# Reading the interface between a minibinder and a YozE SAM-like domain

Target, from a YozE SAM-like domain-containing protein: MSNFYPSQFAAAYIQTLPSAKKPDDFNNRSDYWEYMKSRRQLFFNEYIEAIEFADSFGSSLDERDKER

Starting design, an 81-residue minibinder: SSIPALVDKLRRYLIVFKVAARAILPGGYADPLIEEAEAELLRILDAARPGDDPDDVAGRAHDVFARLFRAVIRRARRRAQ

The two are predicted to dock like this:
Amino acid sequence: MSNFYPSQFAAAYIQTLPSAKKPDDFNNRSDYWEYMKSRRQLFFNEYIEAIEFADSFGSSLDERDKER
Amino acid sequence: SSIPALVDKLRRYLIVFKVAARAILPGGYADPLIEEAEAELLRILDAARPGDDPDDVAGRAHDVFARLFRAVIRRARRRAQ
């Protein structure tokens, strides 16, 4: 039986986000590292937000389905 | 977040949700449910304007996803029984 897991939803969502810029797009290594640091923070925040979004369906749906 | 950013995020959520729905309810049985939900979601997103409250738009979109998820899960459970 297929199951819906918030972490799997969030992981899939992250994969739809734009690919990282390449090191060659930056004038120096320091700018690239700062970009990658900011990008990692953004992706973490997006991942958590997607988990919370998906988790809201599991709890609510289980409660409403008990009437069967 | 801004309306354009929210719309982009919700479109991406829909892409993932369609994959999940088909995995939960295979054999083409999810497709009519997905089609109906996608049409409703796109109406919400197309009507959204920069002056709208993002939380209101997000809430209306969330209701569409919740309804689709509930329908898919209910049908999948019936087939397993």
């Amino acid at each position: 039986m297929s199951n819906f897991y918030p972490s799997q939803f969030a992981a899939a969502y992250i994969q739809t986000l734009p690919s990282a810029k390449k090191p060659d797009d930056f004038n120096n290594r320091s700018d690239y590292w700062e970009y990658m640091k900011s990008r990692r923070q953004l992706f973490f925040n997006e991942y958590i937000e997607a988990i919370e979004f998906a988790d809201s369906f599991g709890s609510s749906l289980d409660e409403r389905d008990k009437e069967r | 977040s801004s309306i354009p950013a929210l719309v982009d995020k919700l479109r991406r959520y829909l892409i993932v949700f369609k994959v999940a729905a088909r995995a939960i309810l295979p054999g083409g049985y999810a497709d009519p449910l997905i089609e109906e939900a996608e049409a409703e979601l796109l109406r919400i997103l197309d009507a959204a304007r920069p002056g709208d409250d993002p939380d209101d738009v997000a809430g209306r979109a969330h209701d569409v996803f919740a309804r689709l998820f509930r329908a898919v899960i209910r049908r999948a459970r019936r087939r397993a029984q």

The site on the target is mostly helical and rich in aromatic side chains. Binder helix 1 lies along target F4, F9, Y13 and T16 and reaches E49, while binder helix 3 covers target F53, F57 and L61.

All structures and binding effects described here are computed predictions, not measurements. Each trial makes one or more substitutions in the binder and compares the variant with the reference, the best design up to that point.

## Helix 3 around target F57

Trial 1. Binder A66 rests against target F57. What happens to binding in the A66Q variant?

Prediction: It likely goes up. Glutamine touches the same ring and finds no new partner, though its longer side chain may cover that ring more fully. A66Q is carried forward into the reference.

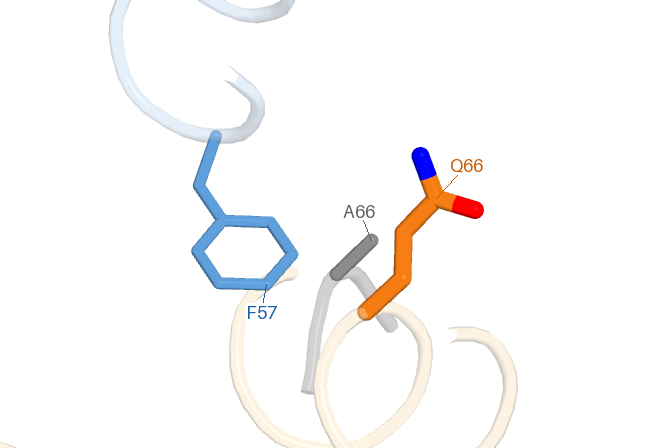
A66Q beside target F57, with the old side chain in gray, the new one in orange and the target in blue. Here and below, any dashes link polar atoms that lie close in one sampled model; the text follows the consensus of the predictions, so the two can differ.

Trial 2. Binder F69 sits among target F4, F57 and L61. Would you expect F69H to destabilise the complex?

Prediction: Yes, the complex is likely destabilised. Histidine keeps target F4 and F57 but loses L61, and several contacts shift elsewhere. A smaller, more polar ring probably suits this hydrophobic patch less well.

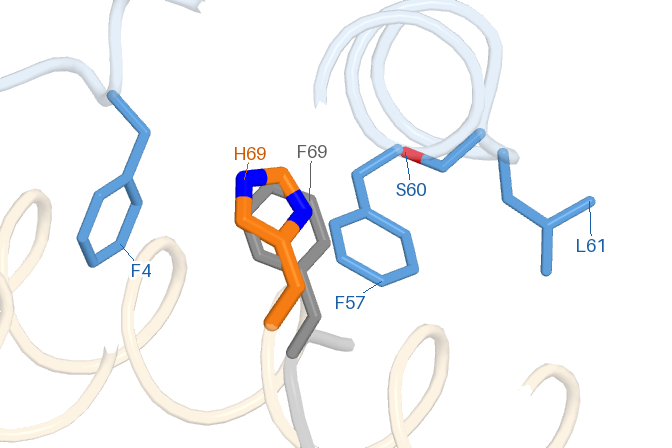
F69H among target F4, F57, S60 and L61.

## The aromatic patch and its polar rim

Trial 3. Binder Y13 nestles against target F9, Y13, A50 and F53, while binder A23, also on helix 1, grazes target S2. Does Y13I+A23R make the binder stick better?

Prediction: No, it likely makes binding far worse. The variant cannot be placed reliably on the target. Losing the well-surrounded tyrosine is a plausible cause, but the two substitutions are not tested separately.

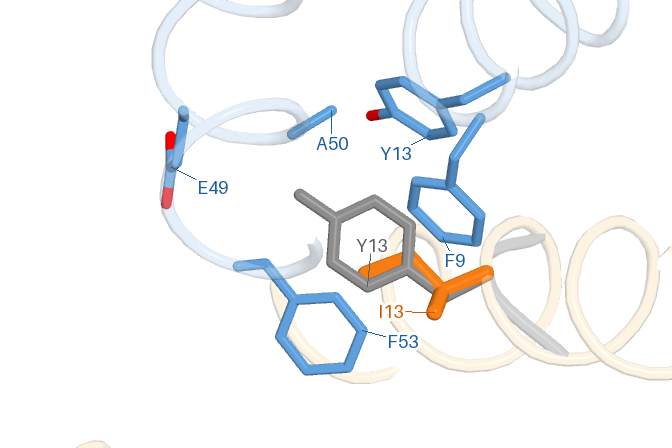
Y13I laid onto the earlier design's pose, with target F9, Y13, E49, A50 and F53.

Trial 4. Binder R12 lies along target Y13, T16 and L17 and hydrogen-bonds to the T16 backbone. Does R12K sacrifice binding strength?

Prediction: Yes, strength is likely sacrificed. Lysine still touches target Y13 and T16, but loses L17 and the hydrogen bond. Since the positive charge remains, arginine's reach and its broad guanidinium group appear to matter.

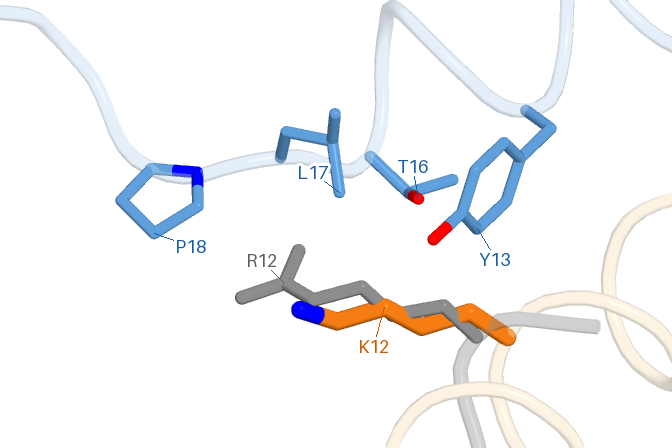
R12K beside target Y13, T16, L17 and P18.

Trial 5. Binder F65, on helix 3, meets target F53 and F57. What happens to binding in the F65I variant?

Prediction: It likely goes down sharply. Isoleucine touches both rings, yet binder F17 loses target F9 and F57, and binder I24 loses target F4. The short, branched side chain may alter how helix 1 sits on the target.

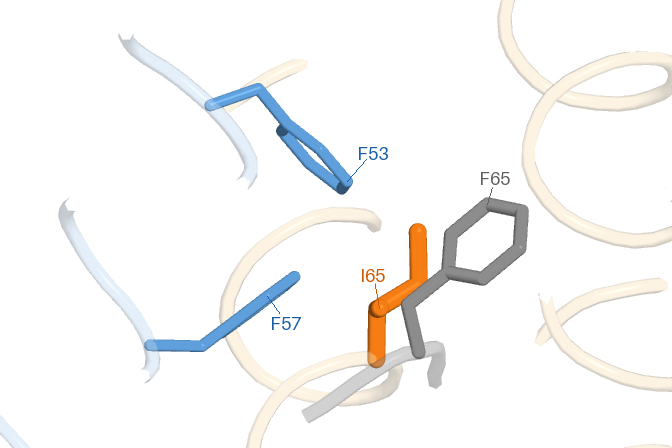
F65I against target F53 and F57.

Trial 6. Binder H62 touches target F53 and F57 and hydrogen-bonds to target S56. Would you expect H62I to destabilise the complex?

Prediction: Yes, the complex is likely to be much less stable. Isoleucine retains only target F53. Histidine probably fits because it combines a flat ring with hydrogen-bonding nitrogens, and isoleucine's side chain offers neither.

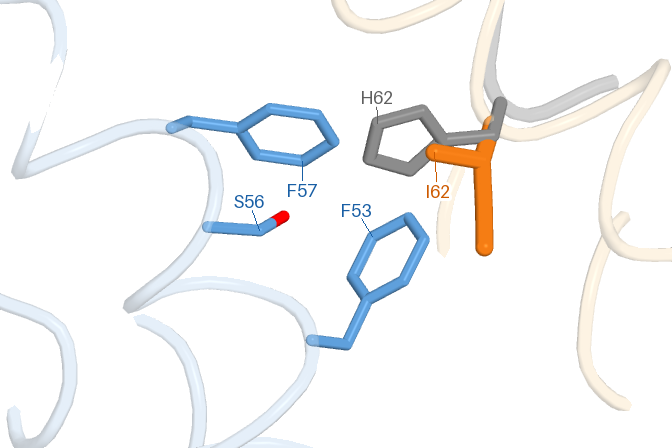
H62I beside target F53, S56 and F57.

Trial 7. Binder R12 engages target Y13, T16 and L17, while binder R70 only brushes target S60 in the reference. Does R12D+R70P improve the binder's grip?

Prediction: No, binding is expected to be far worse, and no dependable bound arrangement emerges. Aspartate shortens the side chain and reverses its charge, while proline can disrupt helix 3. Either could contribute.

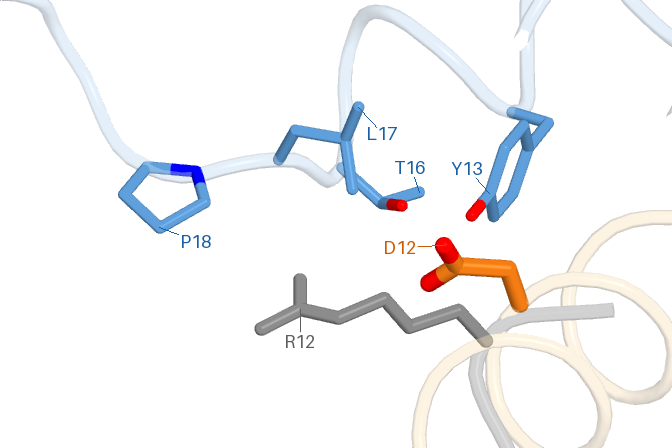
R12D laid onto the earlier design's pose, with target Y13, T16, L17 and P18.

Trial 8. The ring of binder F65 lies against target F53 and F57. Does F65M sacrifice binding strength?

Prediction: Yes, predicted strength falls, though less than with isoleucine. Methionine keeps both partners, and binder I24 again loses target F4. A flexible chain may imitate phenylalanine better than a branched one, without matching its flat surface.

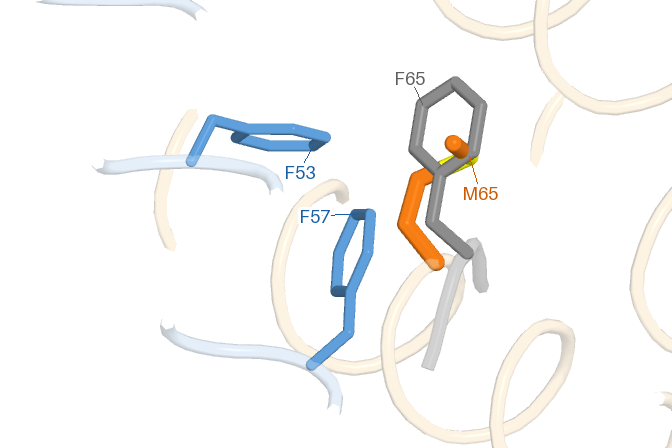
F65M against target F53 and F57.

Trial 9. Binder R12 spans target Y13, T16 and L17. What happens to binding in the R12G variant?

Prediction: It likely goes down. Glycine scarcely reaches target Y13 and T16, and binder K9 and F17 lose packing too. New contacts may soften the loss: binder L10 meets target F53, binder H62 hydrogen-bonds to that residue's backbone, and binder Q66 hydrogen-bonds to target S56.

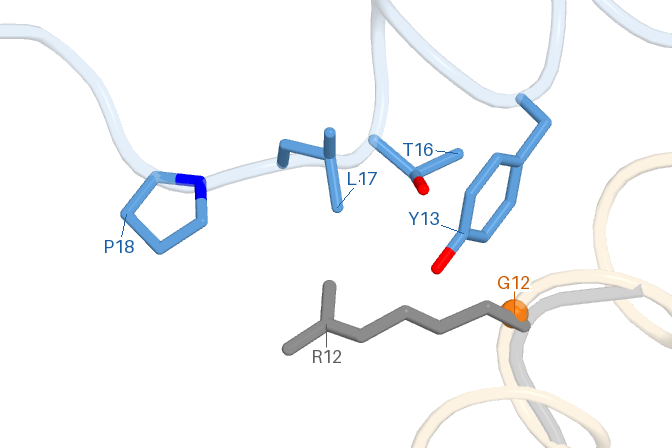
R12G near target Y13, T16, L17 and P18.

Trial 10. Binder K9 touches target Y13 and forms a salt bridge with target E49, while binder Y13 contacts target F9, Y13, A50 and F53. Would you expect K9W+Y13V to destabilise the complex?

Prediction: Yes, the complex is likely destabilised severely, and its geometry becomes uncertain. A charge pair and a well-packed ring are removed together, so the loss cannot be assigned to either alone.

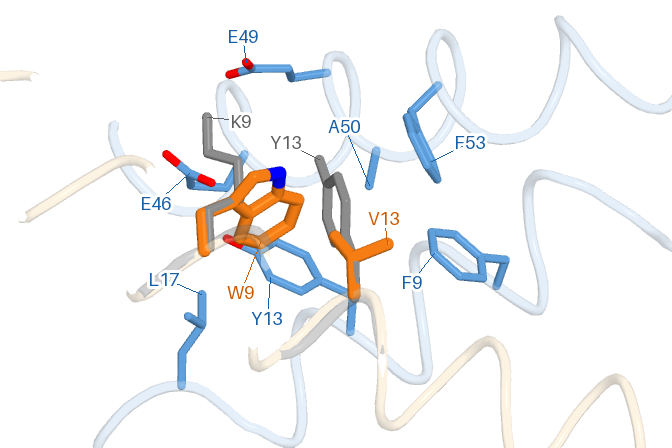
K9W+Y13V laid onto the earlier design's pose, with target residues including F9, Y13, E49 and F53.

Trial 11. Binder R12 combines packing against target Y13, T16 and L17 with a backbone hydrogen bond. Does R12M make the binder stick better?

Prediction: No, it likely makes binding far worse, with no trustworthy placement on the target. Methionine is long but lacks arginine's charge and hydrogen-bond donors, which may account for some of the loss. The contacts do not explain why it fares worse than glycine.

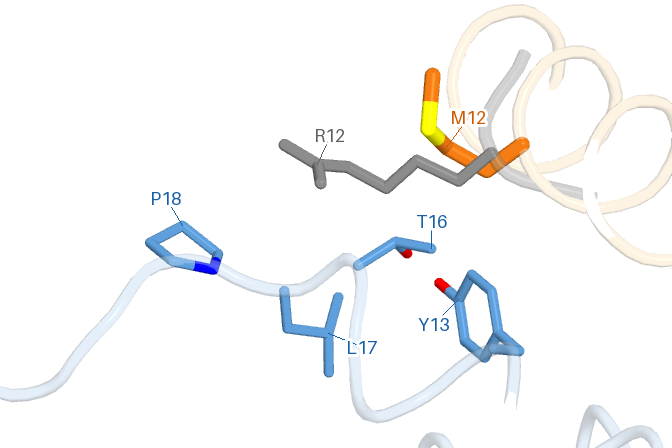
R12M with target Y13, T16, L17 and P18.

Trial 12. Binder K9 leans on target Y13 and pairs with target E49, while binder R70 skims target S60. Does K9L+R70L sacrifice binding strength?

Prediction: Yes, strength is likely sacrificed. Binder L9 keeps target Y13 without the salt bridge, binder L70 has no lasting partner, and binder R12 loses its packing with target T16 and L17. The missing charge pair is a reasonable suspect, although this trial does not isolate it.

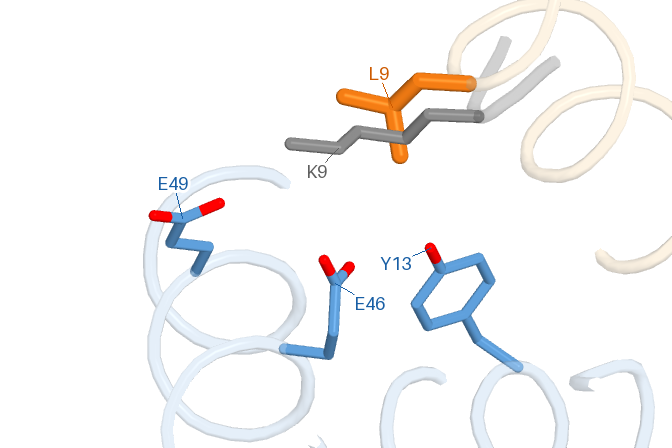
K9L beside target Y13, E46 and E49.

Trial 13. Binder R12 reaches target Y13, L17 and the T16 backbone. What happens to binding with R12D alone?

Prediction: It likely drops steeply, and the binder's position is unresolved. R12D is thus enough for a large predicted loss without R70P. All four replacements at position 12 fall short, suggesting that arginine's length, charge and hydrogen bonding work together.

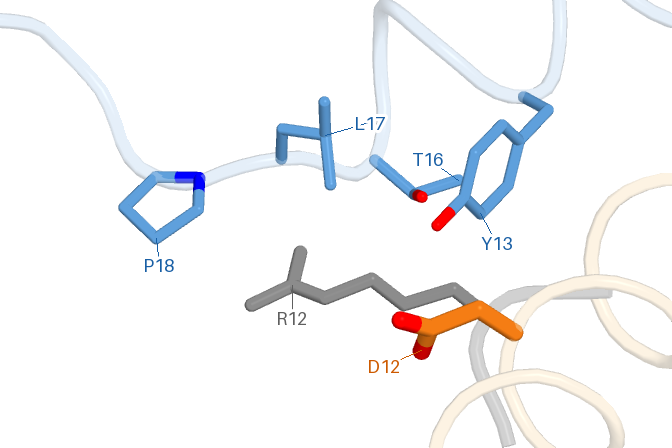
R12D with target Y13, T16, L17 and P18.

## Near the target's N-terminus and the loop after F57

Trial 14. Binder R77, late in helix 3, makes only glancing contact with target L61. Would you expect R77L to destabilise the complex?

Prediction: No, complex stability likely stays about the same. Leucine makes no persistent contact, consistent with a peripheral position. The reference keeps R77.

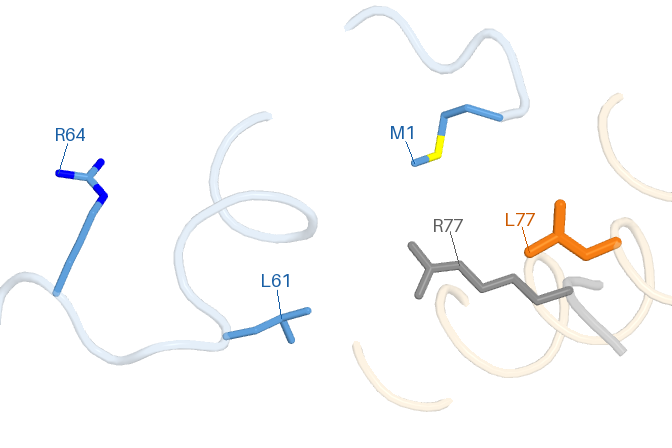
R77L near target M1, L61 and R64.

Trial 15. Binder A23 grazes target S2, and binder Q66 rests on target F57. Does A23Q+Q66L make the binder stick better?

Prediction: Yes, it likely improves binding. Binder Q23 has no regular partner, while binder L66 stays on target F57. Leucine's nonpolar surface may suit that ring better, but a contribution from Q23 cannot be excluded. Both substitutions enter the reference.

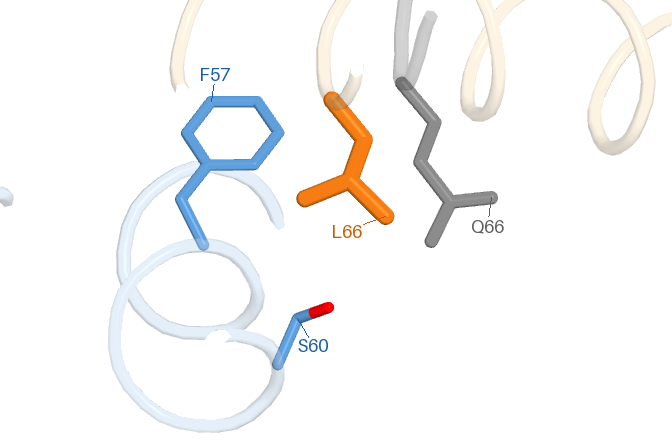
Q66L beside target F57 and S60.

Trial 16. In this reference, binder F17 on helix 1 touches target F4, F9 and F57. Does F17A sacrifice binding strength?

Prediction: No, predicted strength improves, and F17A joins the reference. Alanine hardly reaches target F9, but binder L10 gains target F53, binder I24 gains target S2, and binder H62 hydrogen-bonds to the target F53 backbone. Meanwhile, binder A20, F69 and R70 lose contacts with target F4, L61 and S60, respectively. Removing the bulky ring may let the helices settle into a better overall fit.

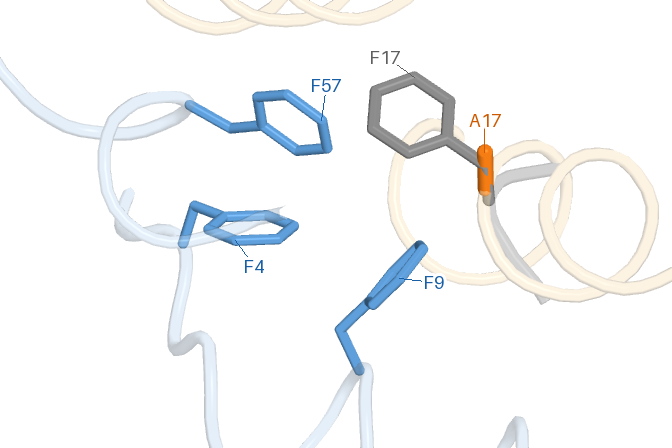
F17A among target F4, F9 and F57.

## Facing target E49 and F53, and out on helix 2

Trial 17. Binder H62 now hydrogen-bonds to the target F53 backbone and touches target F53 and F57. What happens to binding with H62I in this setting?

Prediction: It likely goes down sharply again. Isoleucine keeps both aromatic partners but loses the hydrogen bond. Binder I24 and L66 also shed contacts, although binder F69 regains target L61. Both H62I trials suggest that hydrophobic packing alone is insufficient here.

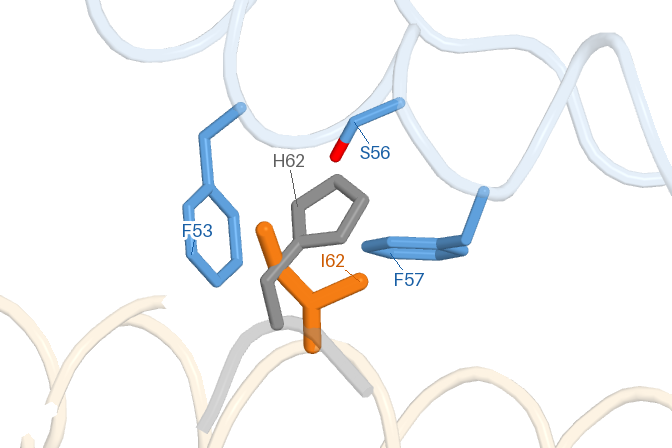
H62I with target F53, S56 and F57.

Trial 18. Binder P32, in helix 2, has no consistent contact with the target. Would you expect P32D to destabilise the complex?

Prediction: No, stability likely stays roughly where it was. Aspartate also remains clear of the target, which probably explains why the added charge matters little. The reference keeps P32.

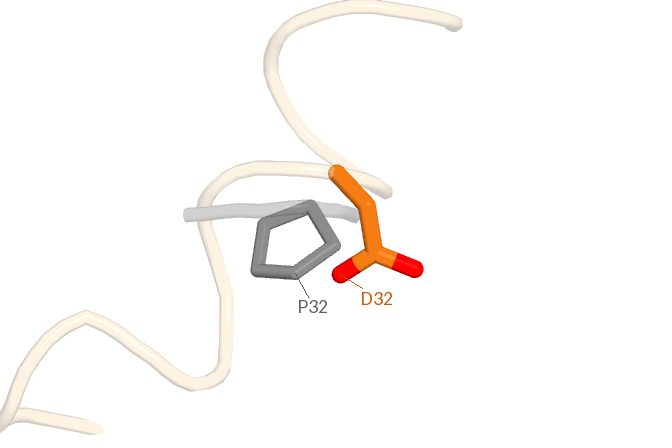
P32D, with no target residue close enough to be drawn.

Trial 19. Binder K9 still lies against target Y13 and forms its salt bridge with target E49. Does K9F make the binder stick better?

Prediction: No, it likely makes binding far worse, leaving no reliable model of the complex. Phenylalanine cannot pair with glutamate, and its ring may crowd the site. This single substitution supports a role for lysine that the paired K9W and K9L trials only suggest.

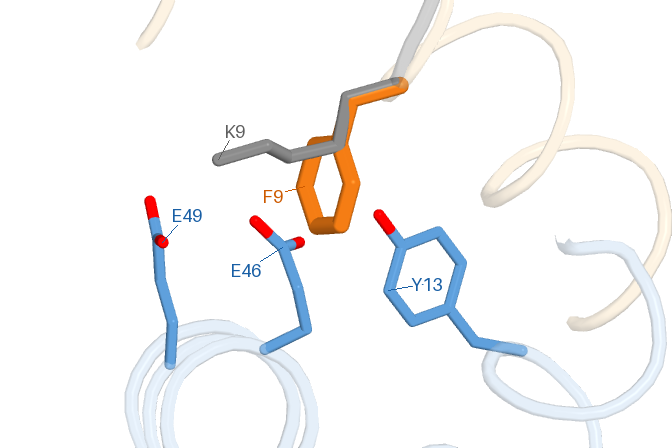
K9F laid onto the earlier design's pose, with target Y13, E46 and E49.

## The whole interface

The best design overall carries F17A+A23Q+A66L relative to the start and is predicted to bind far better than the starting design.

Its sequence: SSIPALVDKLRRYLIVAKVAARQILPGGYADPLIEEAEAELLRILDAARPGDDPDDVAGRAHDVFLRLFRAVIRRARRRAQ

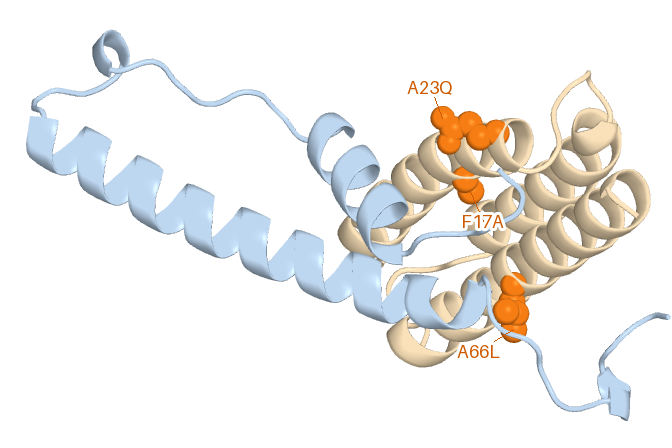
The whole final complex, with the target in pale blue, the binder in pale orange and the side chains that differ from the start as orange spheres.

On binder helix 1, the predictions favor lysine at 9 to pair with target E49, and arginine at 12 to cover target Y13, T16 and L17 while bonding to the T16 backbone. They also favor keeping tyrosine at 13 against target F9, Y13, A50 and F53, though that evidence comes from paired substitutions. At binder position 17, alanine is preferred to phenylalanine. Binder L10, V16 and I24 add nonpolar packing in the model but are not varied.

On binder helix 3, the predictions favor a hydrogen-bonding histidine at 62 and phenylalanines at 65 and 69, together covering target F4, F53 and F57. Leucine at 66, introduced alongside Q23, adds to this face by touching target S56 and F57.

The predictions argue against trading binder K9, R12 or H62 for hydrophobic side chains, placing an acid at position 12, or replacing the phenylalanines with an aliphatic chain at 65 or histidine at 69. The substitutions tried at binder positions 32 and 77 make little predicted difference. Overall, the favored binder covers the target's aromatic patch without crowding it and keeps its salt bridge and backbone hydrogen bonds around the rim.